Reading substitutions in a minibinder against an Actinomyces DUF1795 protein

The starting design is a 63-residue helical minibinder that lays two helices against a DUF1795 domain-containing protein from Actinomyces. All structures and binding outcomes here are computed, not measured.

Target: MNESVHVILPRDWSVIYPSALPPGFIDPAGPSVRYLAAATPSTPGPDYAPNLIVVAEPLGSGEDAAEALSDSVRVMADAVPGMRVIEDVATGGRHRGERLRCGSYILDDEALTVVQVAWLDAVAGRVGLWMATFTCRTRDFGARVGEFNVIADSLEVTA

Starting design: MTEQQERAIDLFFEAHAIYLEKNKGKVTRSEALEFIKKANEWFLENDEKGKPYSLEELLEYLD

Here is the predicted structure of the unmutated complex.
């Protein structure tokens, strides 16, 4: 029924299984979480582990796929209180209808940068919405963005 | 979010619109990510040094 997600992770990244998450980390009323991974923090002291969350949503009845994809930026905007979506552009990536989004929000006085790759792919055998969301501290983005791009390029959805 | 962060976001939007016009509305994922990377670097540097934000300086940095 559910499609598999395949990702090639760099050495300092690990898959996160739901059993390893704090209670309430995943909103059961939210989009279906299909893949989770995080990088090992590279510096001692207070840090924010760069991470990837891949979610999928079926389309609503009669919903146009291109419009649903374009409108799905609201999912990102509503995901975290205080999120400011800075960028939402169509890109010529490997994924059908691919869009790249960028946002920022504050967590515990730290600015975080969020980058989301959104596209259309199979959800339960029909066209649906997929979103791969990368988050890291804004101060770390320069060091991490290359990894995010490589990980995004490796991402495949298979039936 | 502080007033400074909000001004940074507004300036980012303005610079991004200019970037898209130069590229006729088409960018690769790598190009868009590089733009975000460079914009973030510039804002962090200017905040650490207490320098006021200038769109012209940001656009020169991104160029």

The binder's first helix follows the target strand region from Arg84 to Val89. Its second helix lies across target Leu100, Cys102 and Val115 and the helical surface from Thr138 to Asp153. Each step is compared with the reference, the best design so far, and is carried forward only if it replaces that design.

The first step changes binder leucine 20 to proline and valine 27 to phenylalanine. Leu20 rests on target Val89, while Val27, in a loop, grazes target Val89 through Gly92. The predicted verdict on binding is much worse. No reliable pose emerges. Proline may disrupt the first helix, or the ring may crowd the loop, but the effects cannot be separated.

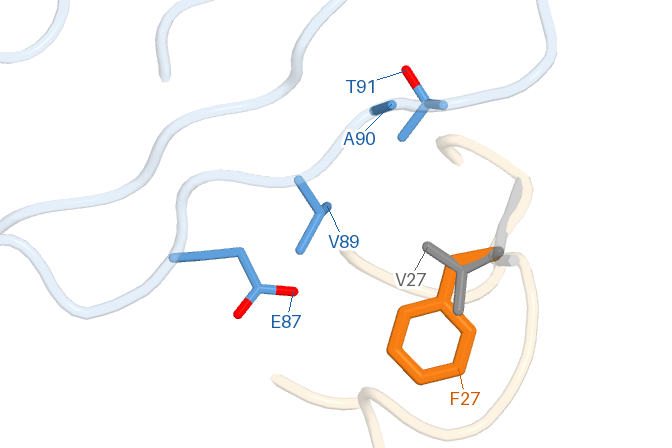
Valine 27 to phenylalanine near target Val89, Ala90 and Thr91, with the old side chain gray, the new one orange and the target blue. The close-ups each come from a single predicted structure, whose polar contacts are dashed; the text goes by what most predictions agree on, which may be fewer bonds.

Next, binder histidine 16 goes to arginine and glutamate 41 to aspartate. His16 lies against target Glu87 and hydrogen-bonds to it; Glu41 has no lasting contact. The modelled hold on the target tightens, and this variant becomes the reference. Arg16 forms a salt bridge with Glu87, and Asp41 brushes target Gly142. Binder Glu6 also pairs with target Arg84, while binder Asn40 shifts from target Thr113 to Thr138 and Phe141. Better charge pairing is a plausible reason, though neither substitution is tested alone.

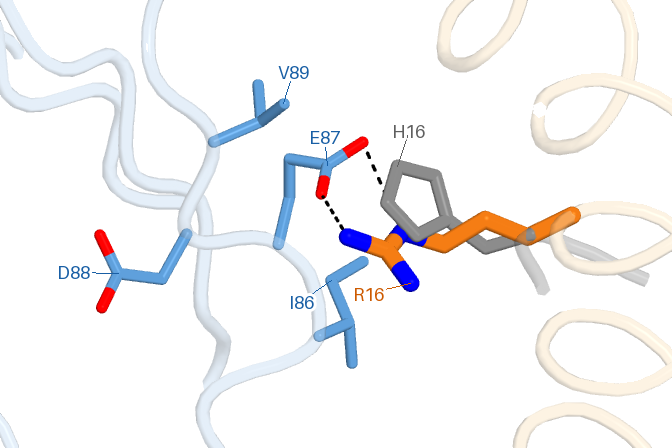
Histidine 16 to arginine beside target Ile86, Glu87 and Asp88.

The third step takes binder glutamate 6 to aspartate and arginine 29 to valine. Glu6 pairs with target Arg84. Arg29 forms salt bridges with target Glu98 and Asp153, hydrogen-bonds to Asn149 and lies against Thr91 and Leu100. Predicted affinity comes out far behind the reference. The model cannot place the binder with confidence. Valine lacks arginine's charge and reach, although shortening residue 6 may also contribute.

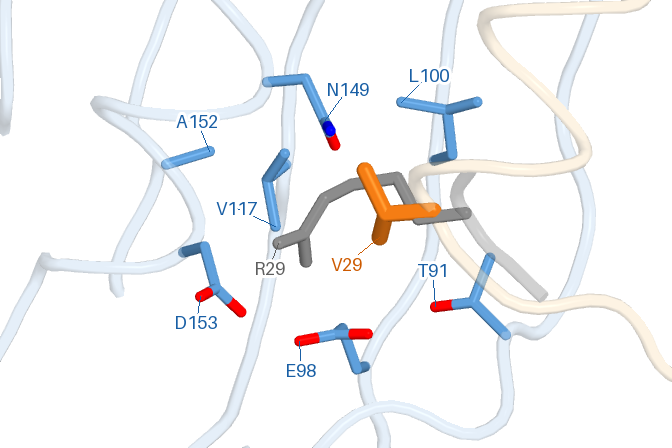
Arginine 29 to valine near target Glu98, Asn149 and Asp153.

Binder asparagine 40 to lysine replaces a residue that hydrogen-bonds to the backbone of target Thr138 and rests on Phe141. This is predicted to leave the interaction about where it was, so the reference stands. Lys40 keeps Phe141 and hydrogen-bonds to target Ser104, perhaps compensating for the lost bond. Binder Glu6 and Leu44 lose their contacts with target Arg84 and Arg139, respectively.

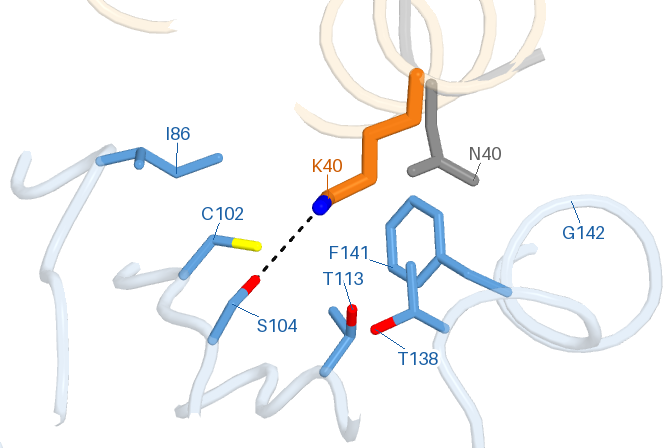
Asparagine 40 to lysine among target Ser104, Thr138 and Phe141.

Binder alanine 32 to threonine enlarges a side chain that only skims target Val89 and Leu100. The computed consequence for complex formation is a loss. Thr32 presses against target Glu87 and Leu100, while binder Arg16 stops packing against Glu87. The branched side chain may intrude on a space better suited to alanine.

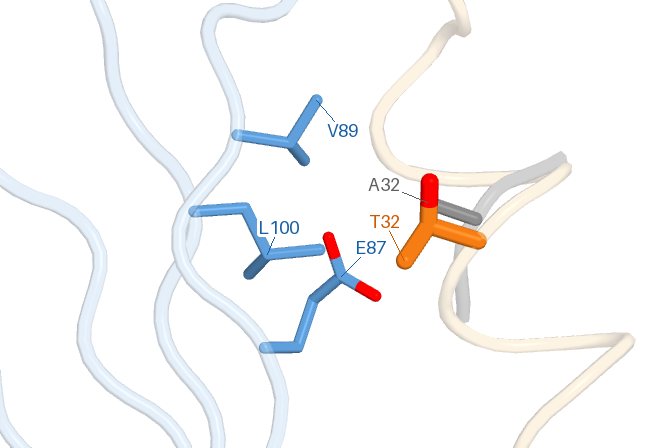
Alanine 32 to threonine beside target Glu87, Val89 and Leu100.

Binder valine 27, which now rests on target Val89, is changed to serine. In the model, this looks like a worse binder than the reference. Ser27 gives up Val89 and only grazes target Ala90 and Thr91, suggesting that a small polar group poorly replaces valine's nonpolar fit.

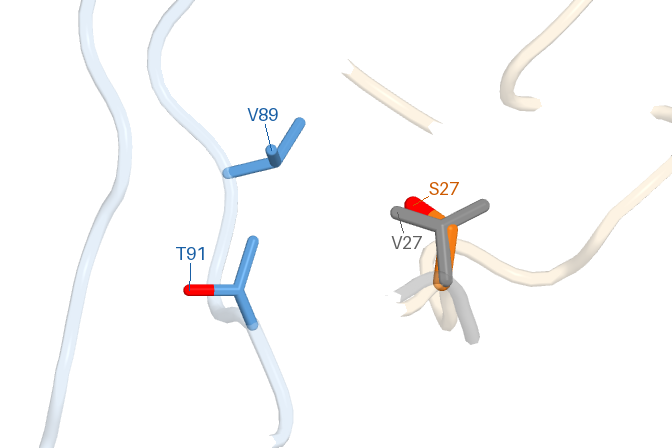
Valine 27 to serine near target Val89 and Thr91.

The next step changes binder leucine 33 to alanine and isoleucine 36 to valine. Leu33 sits among target Leu100, Val115, Val145 and Asn149, and Ile36 against Glu87, Cys102 and Phe141. Predicted binding worsens sharply, with no dependable pose. Both substitutions remove carbon from the largely hydrophobic center of the interface, probably leaving it underfilled.

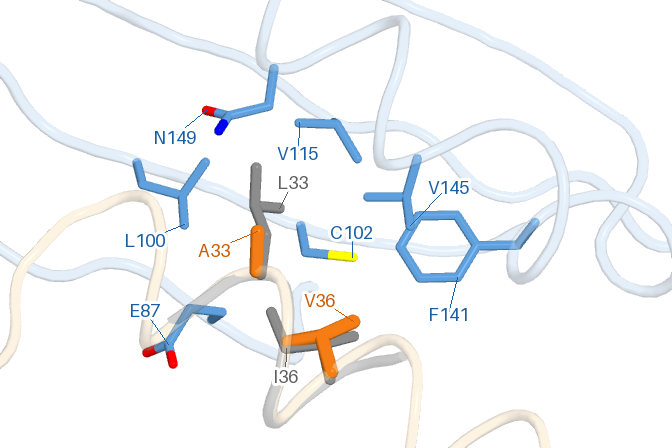
Leucine 33 to alanine and isoleucine 36 to valine, laid onto the earlier pose near target Leu100, Cys102, Phe141 and Val145.

Binder asparagine 40 to glutamate revisits the residue touching target Thr138 and Phe141. The computed hold loosens greatly. Glu40 still lies on Phe141 and hydrogen-bonds to target Thr113, so the contacts alone do not explain the drop. Since lysine is tolerated, length is an unlikely cause; a negative charge may be costly to shelter here.

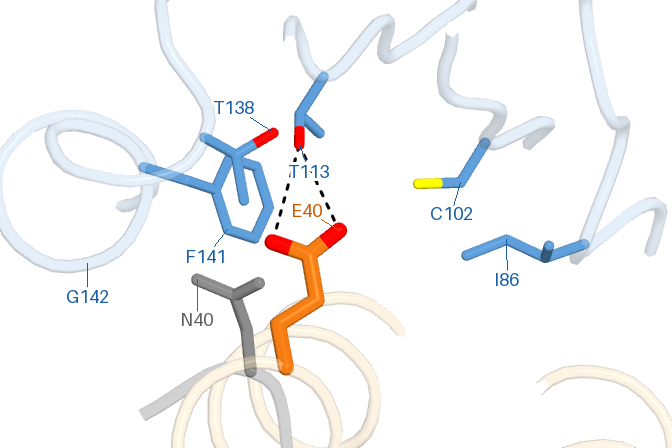
Asparagine 40 to glutamate among target Thr113, Thr138 and Phe141.

Binder lysine 37 to asparagine alters a side chain lying across target Gly142 and Val145. Expected affinity falls well behind the reference, and the binder's placement becomes uncertain. Lysine's long carbon chain probably covers this patch in a way that short, polar asparagine cannot.

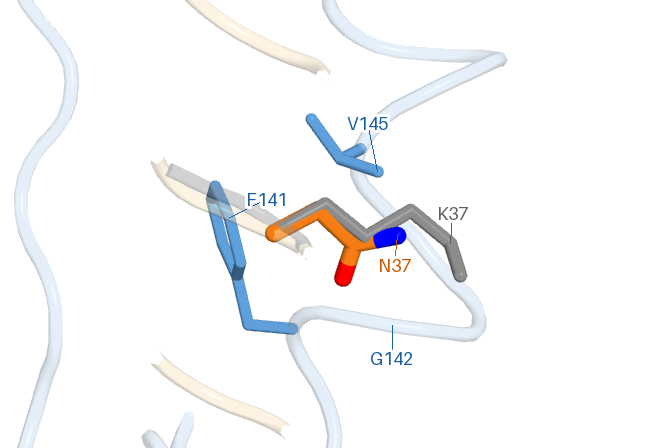
Lysine 37 to asparagine beside target Phe141, Gly142 and Val145.

Binder asparagine 40 to glycine removes the side chain that meets target Thr138 and Phe141. The substitution is predicted to weaken the interaction. Gly40 makes no lasting contact, and binder Glu6 and Leu44 lose their target partners. Those two also lose them with lysine, so the likelier causes are the vacant space at position 40 and glycine's poor support for a helix.

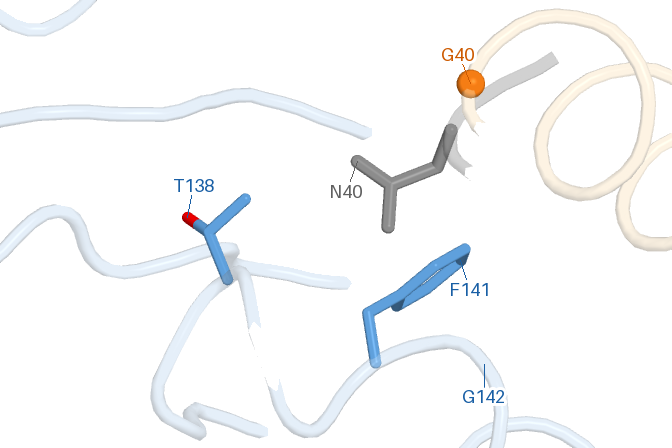
Asparagine 40 to glycine near target Thr138, Phe141 and Gly142.

Binder phenylalanine 13 and leucine 33 both go to asparagine. Phe13 covers target Ile86, and Leu33 fills the pocket formed by target Leu100, Val115, Val145 and Asn149. For complex formation, the model gives a large loss and settles on no trustworthy pose. Polar amides are probably poor partners for these greasy surfaces, though either substitution could dominate.

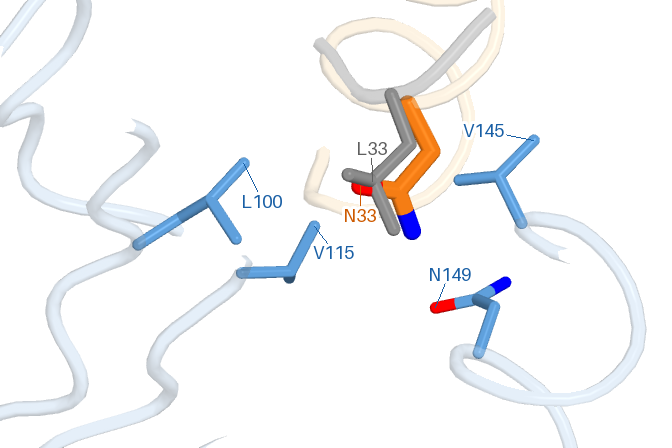
Leucine 33 to asparagine, laid onto the earlier pose among target Leu100, Val115, Val145 and Asn149.

Binder phenylalanine 13 to leucine puts a smaller hydrophobic residue in place of the ring on target Ile86. The variant looks like a better binder in the prediction and becomes the reference. Leu13 keeps Ile86, while binder Met1 moves from target Arg84 toward Tyr105 and Ile106. Leucine may let the first helix settle more comfortably while preserving nonpolar contact.

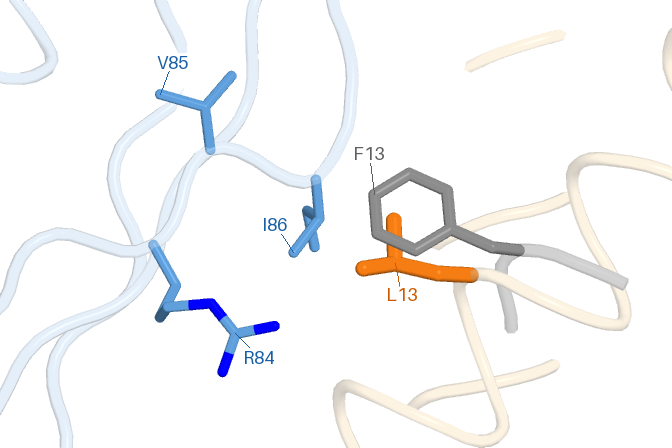
Phenylalanine 13 to leucine beside target Arg84, Val85 and Ile86.

Binder methionine 1 and leucine 33 are then both changed to tryptophan. Met1 rests on target Ser104, Tyr105 and Ile106; Leu33 occupies the pocket by target Leu100 and Val145. The computed verdict is much worse binding. Trp1 adds target Gly82 and Arg84, and Trp33 reaches target Val117 and Phe148. However, binder Ile9 leaves target Ile86, binder Arg29 leaves target Leu100, and binder Ser30 loses its bond to target Asn149. One or both rings may force the helices out of their fit, so extra contacts need not mean a better interface.

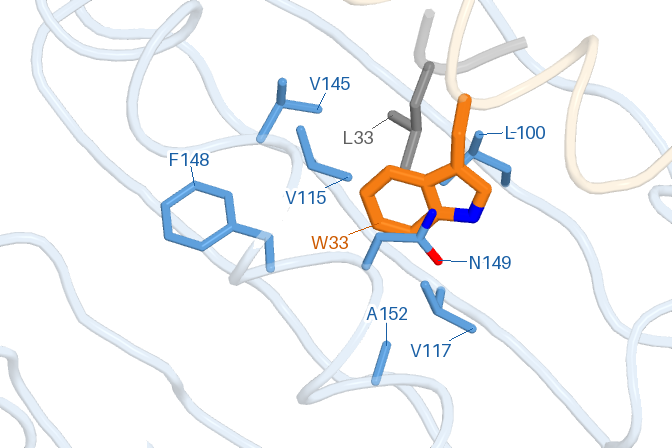
Leucine 33 to tryptophan among target Leu100, Val117, Val145 and Phe148.

Binder arginine 29 to aspartate reverses the charge that pairs with target Glu98 and Asp153. The predicted hold loosens drastically, and no convincing pose remains. Aspartate would lose both salt bridges and face like charges. Together with the valine variant, this suggests that the site needs a long, positive side chain.

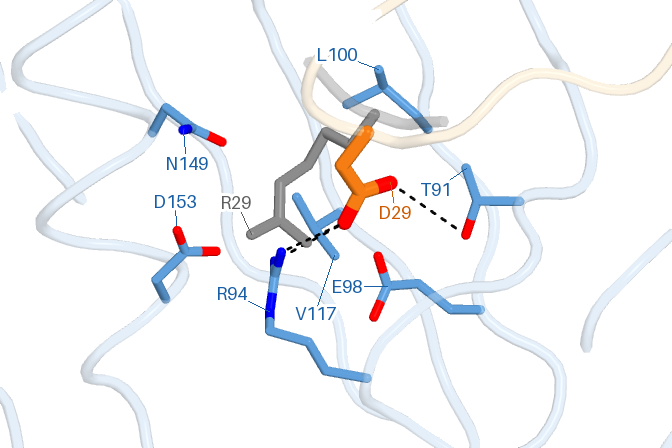
Arginine 29 to aspartate near target Glu98, Asn149 and Asp153.

Binder glutamate 57 to aspartate shortens a third-helix residue with no regular target contact. Modelled affinity comes out about even, and the reference is kept. Asp57 also stays clear of the target, which probably explains why the change matters so little.

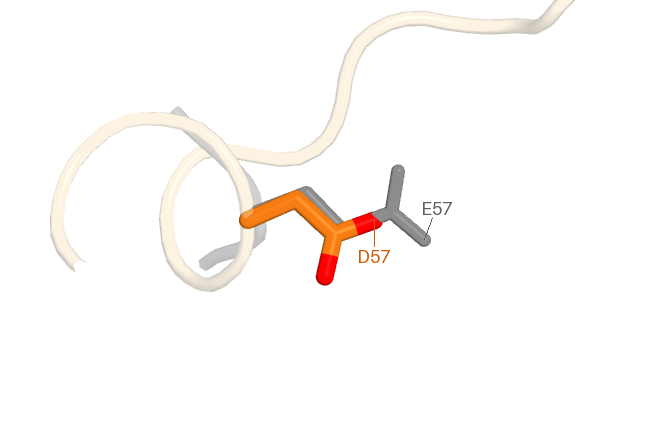
Glutamate 57 to aspartate, with no target residue close enough to draw.

Binder leucine 13 and leucine 44, which rest on target Ile86 and Arg139 respectively, both go to glutamate. The pair is predicted to weaken the interaction greatly. Glu13 loses Ile86, and Glu44 only brushes Arg139, forming no salt bridge despite the opposite charge. Binder Met1 and Glu6 lose contacts too. Removing nonpolar packing at one or both sites is the likely cost.

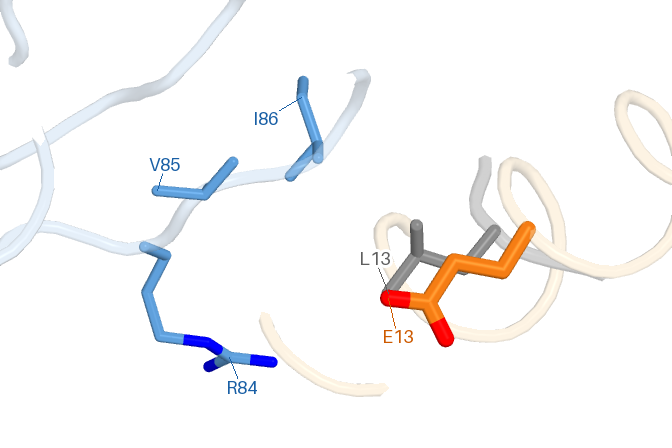
Leucine 13 to glutamate beside target Arg84, Val85 and Ile86.

Binder arginine 16 goes to phenylalanine, together with valine 27 to isoleucine. Arg16 pairs with target Glu87 and hydrogen-bonds to the backbone of Ile86; Val27 rests on target Val89. The expected result for complex formation is a loss. Phe16 lies on Glu87 and Val89 without a salt bridge, Ile27 makes a backbone hydrogen bond with target Gly92, and binder Asp10 loses its pairing with target Arg84. The missing charge pairs may explain the outcome, but isoleucine's share is unknown.

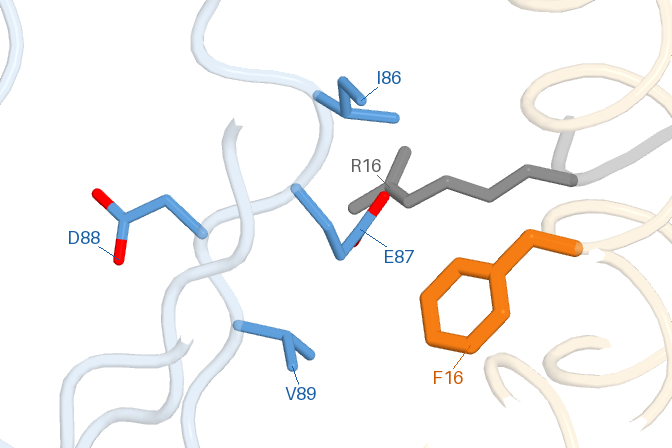
Arginine 16 to phenylalanine beside target Ile86, Glu87 and Val89.

Binder leucine 55 to phenylalanine changes a third-helix residue that makes no sustained target contact. By prediction, the variant looks like a better binder, and it becomes the reference. Phe55 also stays off the target, though binder Met1 regains target Arg84. The contacts offer little explanation; altered packing within the binder is one possibility.

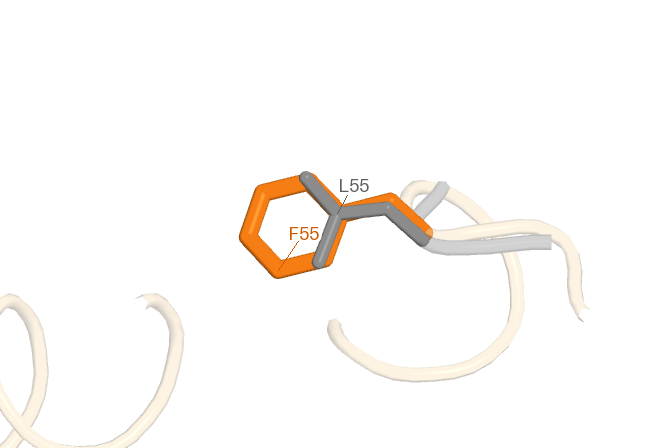
Leucine 55 to phenylalanine, with no target residue close enough to draw.

This last reference is the best design overall, with a confidently modelled interface and predicted binding far better than the start. It carries phenylalanine 13 to leucine, histidine 16 to arginine, glutamate 41 to aspartate and leucine 55 to phenylalanine.

Final design: MTEQQERAIDLFLEARAIYLEKNKGKVTRSEALEFIKKANDWFLENDEKGKPYSFEELLEYLD

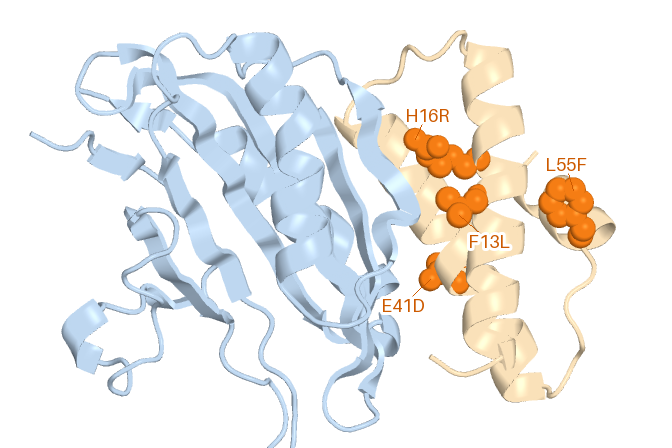
The whole final complex, with the target pale blue, the binder pale orange and side chains that differ from the start shown as orange spheres.

Against this target, the predictions favor a fitted hydrophobic center bordered by complementary charges. Binder Leu33 and Ile36 fill the surface around target Leu100, Cys102, Val115, Phe141 and Val145, with a small alanine at binder position 32 and the long Lys37 over target Gly142 and Val145. Leucine at binder position 13 suits target Ile86, and valine at 27 suits target Val89. Binder Arg29 meets target Glu98 and Asp153, binder Arg16 meets target Glu87, and binder Glu6 and Asp10 meet target Arg84. Binder position 40 accepts asparagine or lysine beside target Phe141.

The predictions argue against negative charge at binder positions 29 and 40, glycine at 40, threonine at 32, serine at 27 and asparagine at 37. With less certainty, because the substitutions come in pairs, they also disfavor shrinking or enlarging Leu33, polar residues at 13, 33 or 44, and proline within the first helix.